# Varying a nanobody against a halobacterial DUF7344 protein

The target is a DUF7344 domain-containing protein from Halobacteria.

Target sequence: MSFNSPNEQKWAERWDQLFDVLSAEPRREIIISLRDAPPDQRVPLPDAAESPNQSMDSETLAIKLRHHHLPKLADVGYVHWESEPFCAQRGPNFAEAEFIVEKVFESIEEIPDSLLKNCRVLGELGADD

Starting nanobody, numbered sequentially along the chain: EVQLVESGGGVVQPGGSLRLSCAASGFTLGSYNMAWYRQAAGIERELIASISFAGITDYVDSVKGRFTISRDNSENTMYLQMNSLRAEDTGLYYCARLTYRHMTPVYWGQGTLVTVSS

The predicted pose of the binder on its target:
């Protein structure tokens, strides 16, 4: 009859979407910037998506944000964004992304050194480059 | 709702010690960068000590060696141990929750008054 329930399919798709969102540094930076800000507050773009370790000029980043990263974040409901002013805010499903980020921050002392090297999010632990 | 409540301020003689507390509610303190600021009369708040979410501490030169920032994540509380207090340490002391990227304050407590006088 049925080998997978609709709920099991939706569950697997949700997790796949979550990890897909977290697979790019600009999207992780936006999520962290929104986590730091008050829940109702917008964060300016492209600033909230910039990475000090892997610098791309702001104009190129803004193009990639508009055409790829922000649509991807919006499709899963993690972020709402606007073009003018260019900014982002938390979407209705933001808590899903926030959960993973929070667990990483809570467990920082347990993270293998190979994941700390050259990571902007975690580089402030005093780990060498 | 994010709240930060400072306590432990008071009047102390030069050379004395005080321990300030910052009780946090509405978030997990150990997951954020946190700091102590102080404000003397008529000037802007100045950063004096910070502790990153990973526990890395930093201090401005004027308090280095005299003040120690710490936290107790099980109590969701940050501390500032102030030793060898001087008259110039007089002011309002605030705790703040900072952004990870620029260490910019986003939430503040109400402040606790420290007076160092004879």
């Amino acid at each position: 009859m049925s080998f997978n329930s609709p709920n099991e399919q939706k569950w697997a798709e949700r997790w796949d979407q979550l990890f897909d969102v977290l697979s790019a540094e600009p999207r992780r930076e936006i999520i962290i910037s929104l986590r730091d800000a008050p829940p109702d507050q917008r964060v300016p773009l492209p600033d909230a998506a910039e990475s000090p370790n892997q610098s791309m000029d702001s104009e190129t980043l803004a193009i990639k944000l508009r055409h790829h990263h922000l649509p991807k974040l919006a499709d899963v409901g993690y972020v709402h964004w606007e073009s003018e002013p260019f900014c982002a805010q938390r979407g209705p499903n933001f808590a899903e992304a926030e959960f993973i980020v929070e667990k990483v921050f809570e467990s920082i002392e347990e993270i293998p050194d190979s994941l700390l090297k050259n990571c902007r999010v975690l580089g402030e632990l005093g780990a060498d480059d | 709702e994010v709240q930060l409540v400072e306590s432990g301020g008071g009047v102390v003689q030069p050379g004395g010690s005080l321990r300030l507390s910052c009780a946090a509610s509405g978030f997990t303190l150990g997951s954020y960068n946190m700091a102590w600021y102080r404000q003397a009369a008529g000037i802007e708040r100045e950063l004096i000590a910070s502790i990153s979410f990973a526990g890395i501490t930093d201090y401005v030169d004027s308090v280095k060696g005299r003040f120690t920032i710490s936290r107790d994540n099980s109590e969701n509380t940050m501390y500032l141990q102030m030793n060898s207090l001087r008259a110039e340490d007089t002011g309002l002391y605030y705790c703040a929750r900072l952004t990870y990227r620029h260490m910019t304050p986003v939430y503040w407590g109400q402040g606790t008054l420290v007076t160092v006088s004879s």

All structures and outcomes here are predictions from a structural model, unverified by measurement.

## The CDR3 arginines and the aromatic contacts

The first variant combines the binder substitutions R97A and R101E. R97 hydrogen-bonds to the backbone of target D36, while R101 forms a salt bridge with target E29 and hydrogen-bonds to the backbone of target D47 and E50. If both substitutions were made, binding would probably be severely compromised. No reliable pose emerges, plausibly because two positive charges vanish and a negative one faces an acidic patch.

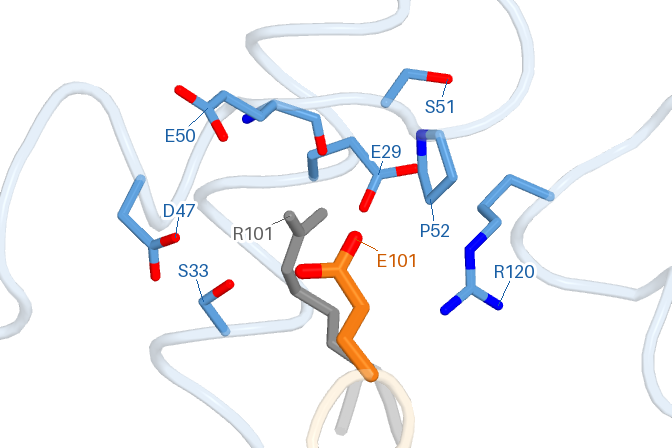
R101E laid onto the starting pose near target E29, D47 and E50, with the old side chain gray, the new one orange and target residues blue. In every panel, a dashed line is a polar contact in that particular model; a bond that most other predictions lack is treated as absent in the text.

R97Q and Y107W alter the bond to target D36 and a tyrosine resting on target P38. This variant's predicted affinity is far below that of the starting design, which remains the baseline. Its placement is uncertain, so contacts cannot tell us which substitution is responsible.

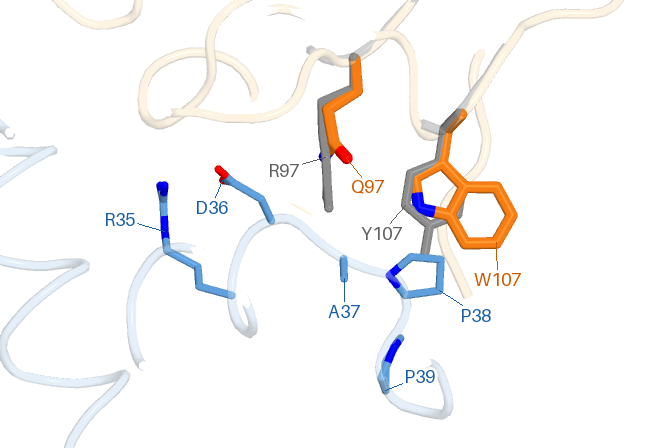
Y107W and R97Q overlaid on the starting pose, beside target D36 and P38.

Y32W enlarges a ring lying against target R35, and R101N shortens the side chain that reaches target E29. If both are introduced, the computed verdict is a large impairment. The binder finds no convincing pose, leaving the cause unresolved.

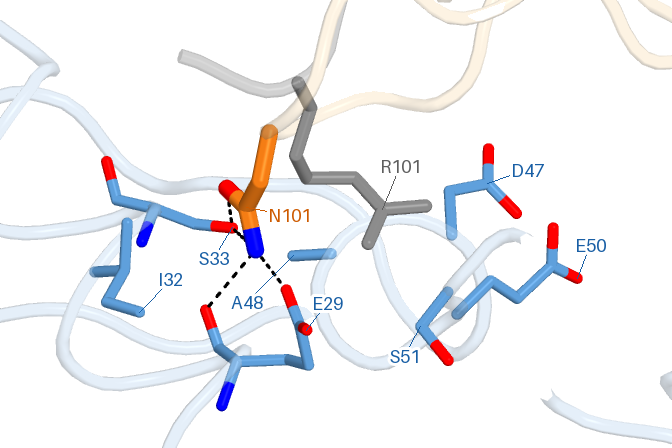
R101N near target E29, D47 and E50.

## The hydrophobic patch opposite CDR2

F53I acts alone, replacing a ring that touches target F105, I108 and L122. The predicted verdict is an improved binder, and it becomes the baseline. I53 keeps target F105 and I108 and trades L122 for L125, although binder R101 loses its salt bridge. A compact, branched side chain may fit this greasy patch more easily than a ring.

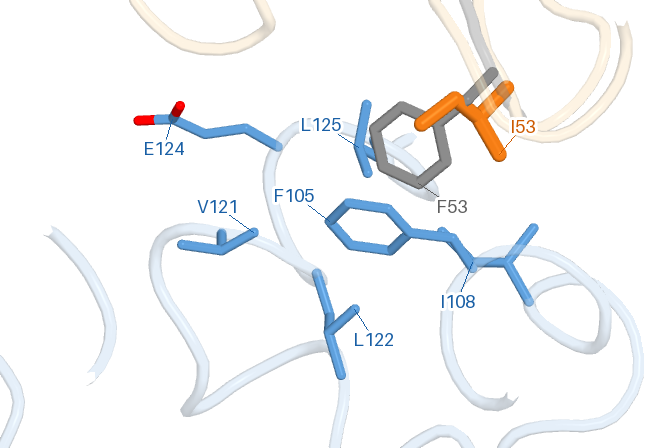
F53I among target F105, I108, L122 and L125.

## Around target R35, D36 and P38

R97S comes with Y100P. Both original residues hydrogen-bond to target D36, Y100 through its own backbone; the tyrosine also bonds to the backbone of target R120 and V121 and touches V121 and L125. When you put these into the binder, predicted affinity falls sharply, with no dependable pose. Proline lacks a backbone NH and restricts loop shape, so both links to target D36 may be lost.

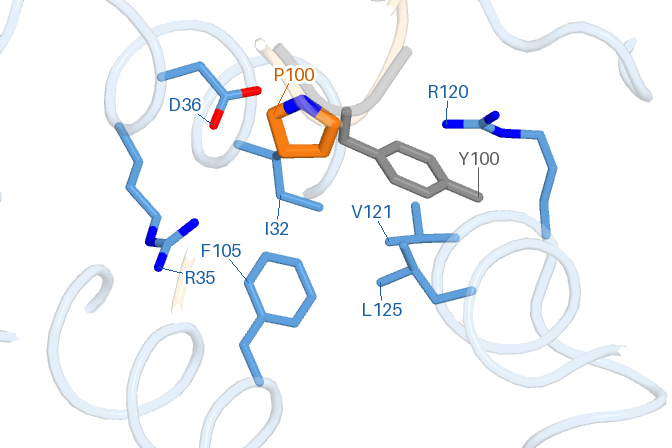
Y100P placed on the baseline pose near target D36, R120 and V121.

Y32W returns with R97T, changing the residues that meet target R35 and D36. Against the baseline, this variant is at a disadvantage in modelled binding. W32 touches both target residues, but T97 makes no lasting contact and binder Y107 leaves target P38. Binder R101 regains its salt bridge, apparently without compensating. Threonine is probably too short to replace arginine's backbone bond.

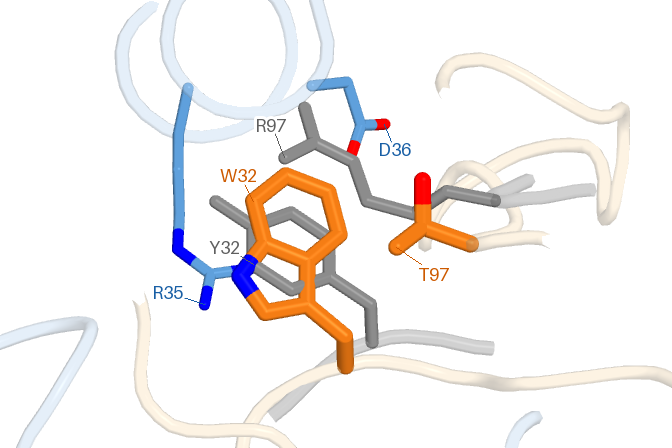
Y32W and R97T beside target R35 and D36.

S31P and V106P replace a serine that hydrogen-bonds to target R35 and E102 and a valine that leans on target P38. With both in place, binding would probably be much weaker. No trustworthy pose results; either proline could distort its loop, and P31 also lacks serine's hydroxyl.

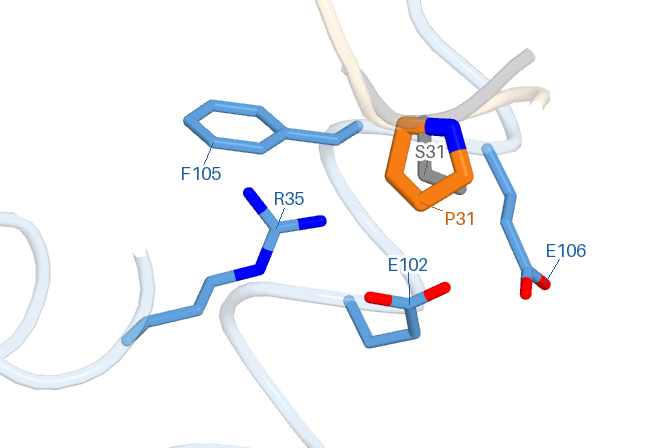
S31P laid onto the baseline pose near target R35 and E102.

## The CDR3 tip and the interface edges

I56Y changes a residue that only grazes target L125, G126 and D129, while R101H replaces the arginine bonded to the backbone of target D47 and E50. Predicted affinity seems about the same, and the baseline stays. Y56 meets target E124, and H101 hydrogen-bonds to target E29 and touches P52. These contacts may offset those lost.

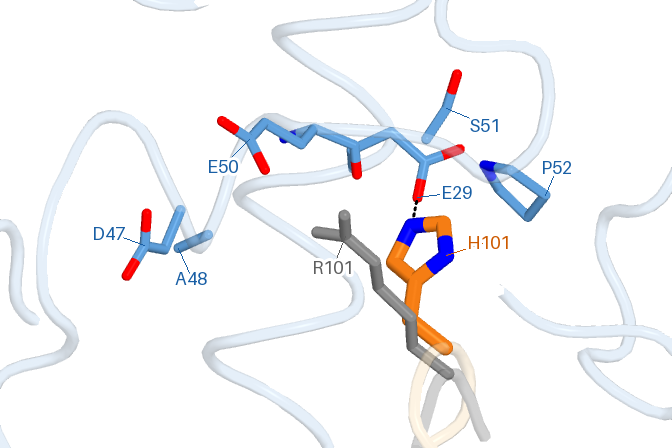
R101H with target E29, D47, E50 and P52.

G30K adds a side chain where there is no stable contact, and Y100N removes the ring lying against target V121 and L125. If the pair is introduced, the expected verdict is improvement, and both carry forward. K30 forms a salt bridge with target E109 and bonds to the backbone of target E106. N100 touches target I32 and preserves the backbone bond to D36. The new charge pair is a plausible source of the gain, though neither substitution is tested alone.

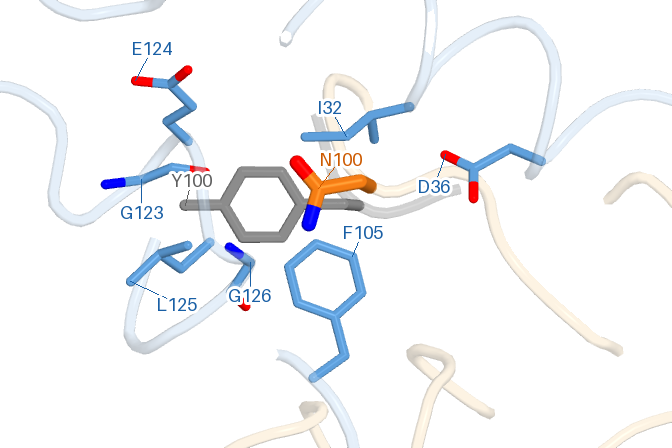
Y100N near target I32, D36 and F105.

S31R, R97T and R101Y replace three hydrogen-bonding side chains, whose partners include target E102, D36 and D47, respectively. The prediction for this variant is a greatly impaired binder. It has no well-defined pose, perhaps because several polar anchors go at once.

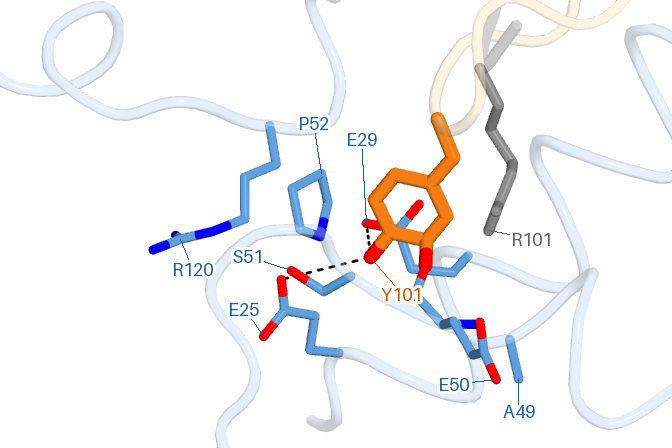
R101Y near target E29, E50 and P52.

A54R, N100Y and R101S arrive together. A54 just brushes target I108, N100 contacts target I32 and D36, and R101 holds target D47 and E50. When you make all three substitutions, computed affinity rises, giving a new baseline. In a shifted pose, R54 lies against target I108 and L116, Y100 covers target I32, F105 and V121, and S101 hydrogen-bonds to target E29. Broader packing may explain the gain, but the credit cannot be divided.

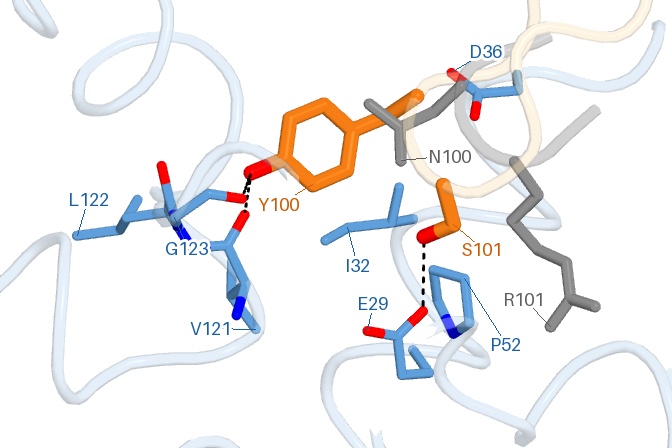
N100Y and R101S with target E29, I32, D36 and V121.

## Packing at target P38 and I108

H102M replaces a histidine that skims target E50, and V106F enlarges the valine on target P38. In predicted binding, the advantage goes to the baseline by a wide margin. M102 makes only glancing contacts, while F106 spreads over target A37, P38 and Q41. These contacts do not explain the drop.

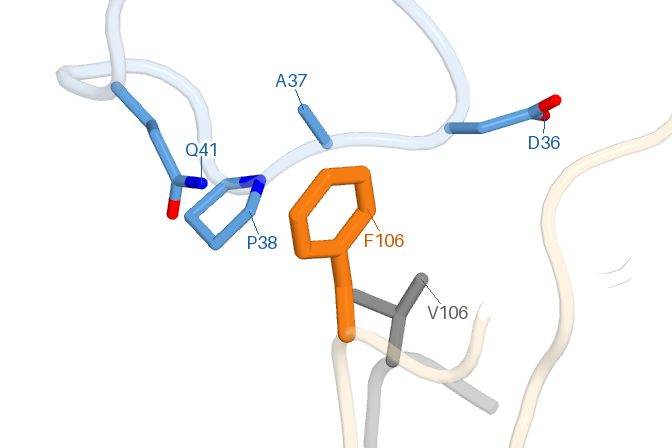
V106F beside target A37, P38 and Q41.

I53F restores the ring where isoleucine meets target F105 and I108, and Y107I removes the ring on target P38. Were both made, binding would probably suffer badly. No credible pose is found. The result fits the earlier preference for I53, though losing tyrosine's flat face against proline may also matter.

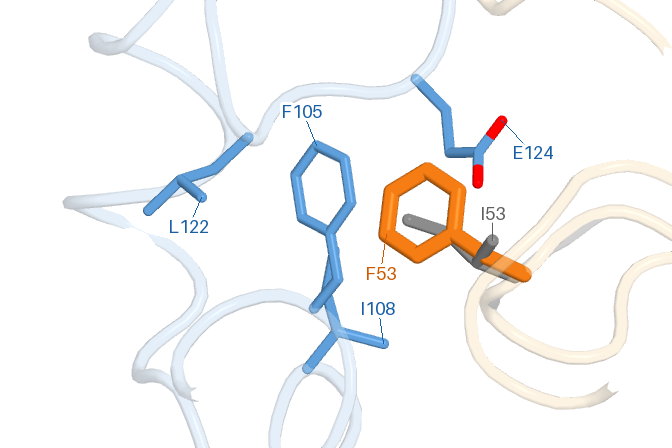
I53F overlaid on the baseline pose near target F105, I108 and L122.

## The acidic patch at target E29 and D47

S101R and H102K replace a serine hydrogen-bonded to target E29 and a histidine that scarcely reaches target E50. The variant's modelled affinity is higher than the baseline's, and both substitutions are kept. R101 forms a salt bridge with target E29 and touches P52, while K102 pairs with target D47. Complementary charge is the likely reason, although the pose also shifts, bringing binder T28 against target E106 and giving binder S31 added contacts with target R35 and F105.

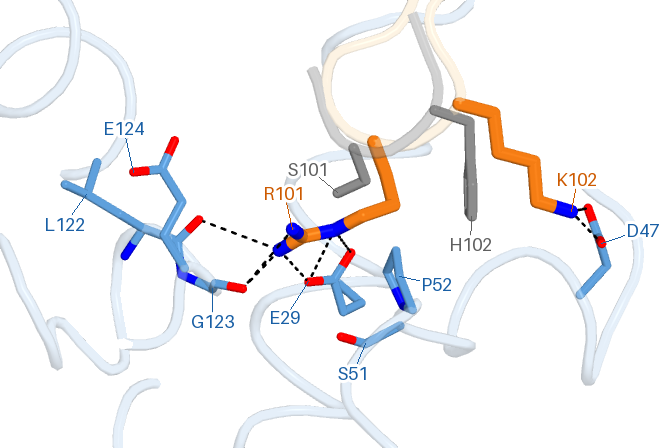
S101R and H102K with target E29, D47 and P52.

## CDR1 and the surroundings of target F105

S31Y alone replaces the serine that hydrogen-bonds to target R35 and E102 and nestles against F105 and E106. If it is introduced, the predicted verdict is severe impairment. Y31 keeps the backbone bond to target R35 and still touches E106, but the side-chain hydrogen bonds disappear. Binder T28 leaves target E106, and binder K30 loses its bond there, suggesting that the ring is too bulky for this spot.

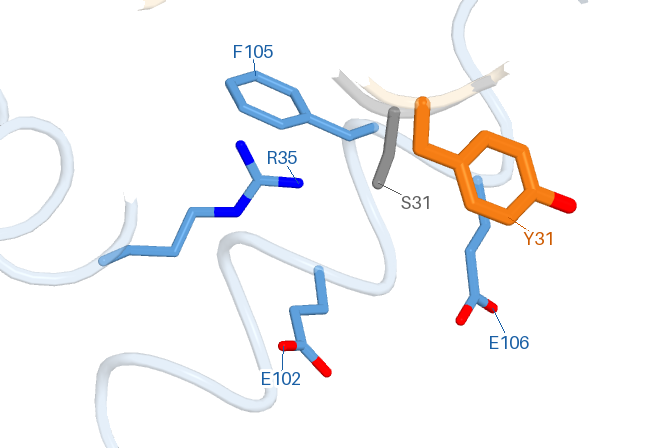
S31Y among target R35, E102, F105 and E106.

K30R, S31G and Y100F alter the lysine on target E106, that same serine, and the tyrosine on target I32 and F105. The computed verdict is a roughly equivalent binder, so the baseline stands. R30 forms a salt bridge with target E109, G31 keeps only the backbone bond to target R35, and F100 adds target V121 and L125. Binder Y32 picks up a hydrogen bond to target E102, which may help offset the missing serine hydroxyl.

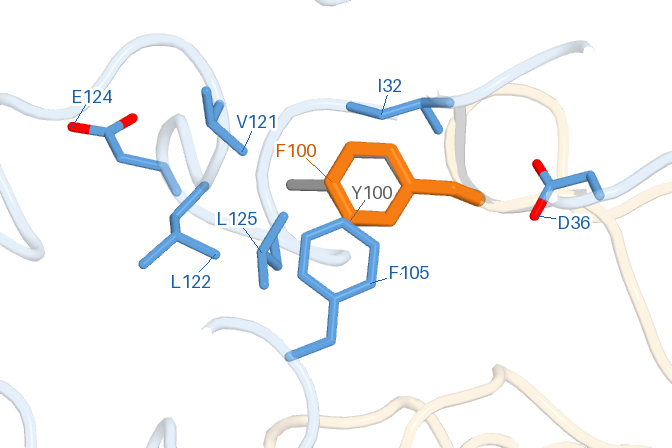
Y100F near target I32, F105, V121 and L125.

## The whole interface

The best design overall carries G30K, F53I, A54R and H102K, with Y100 and R101 back as they began. It has a confidently modelled interface and is predicted to bind far better than the start.

Its sequence: EVQLVESGGGVVQPGGSLRLSCAASGFTLKSYNMAWYRQAAGIERELIASISIRGITDYVDSVKGRFTISRDNSENTMYLQMNSLRAEDTGLYYCARLTYRKMTPVYWGQGTLVTVSS

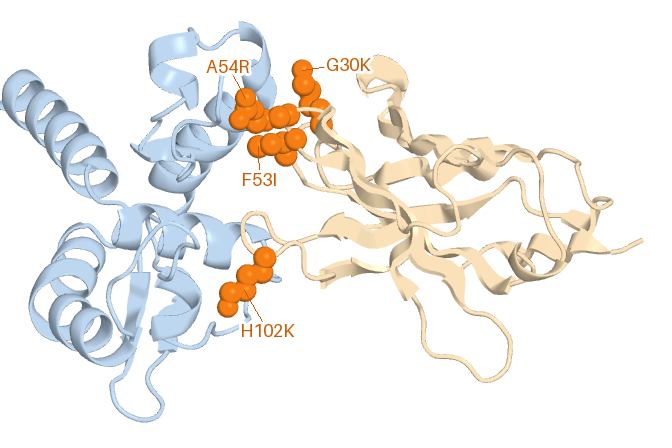
The final complex, with the target pale blue, the binder pale orange and side chains that differ from the start as orange spheres.

The predictions favor a binder that holds target D36 through R97 and the backbone of position 100. Every variant replacing R97 fares worse, though always alongside other substitutions. Binder position 100 accommodates tyrosine, phenylalanine or asparagine in the combinations tried, all retaining that backbone bond.

The clearest preferences, from single substitutions, are isoleucine over phenylalanine at binder position 53, facing target F105 and I108, and small serine over tyrosine at position 31. Positive side chains at binder positions 30, 101 and 102 appear to suit the acidic surfaces around target E106, E29 and D47, although 101 also tolerates serine or histidine in some combinations. Binder R54 offers a long side chain to pack against target I108.

Finally, the predictions favor keeping binder Y32 on target R35, and binder V106 and Y107 on target P38. They argue against bulk at position 31 and, less certainly, against new prolines at loop contacts or negative charge facing target E29.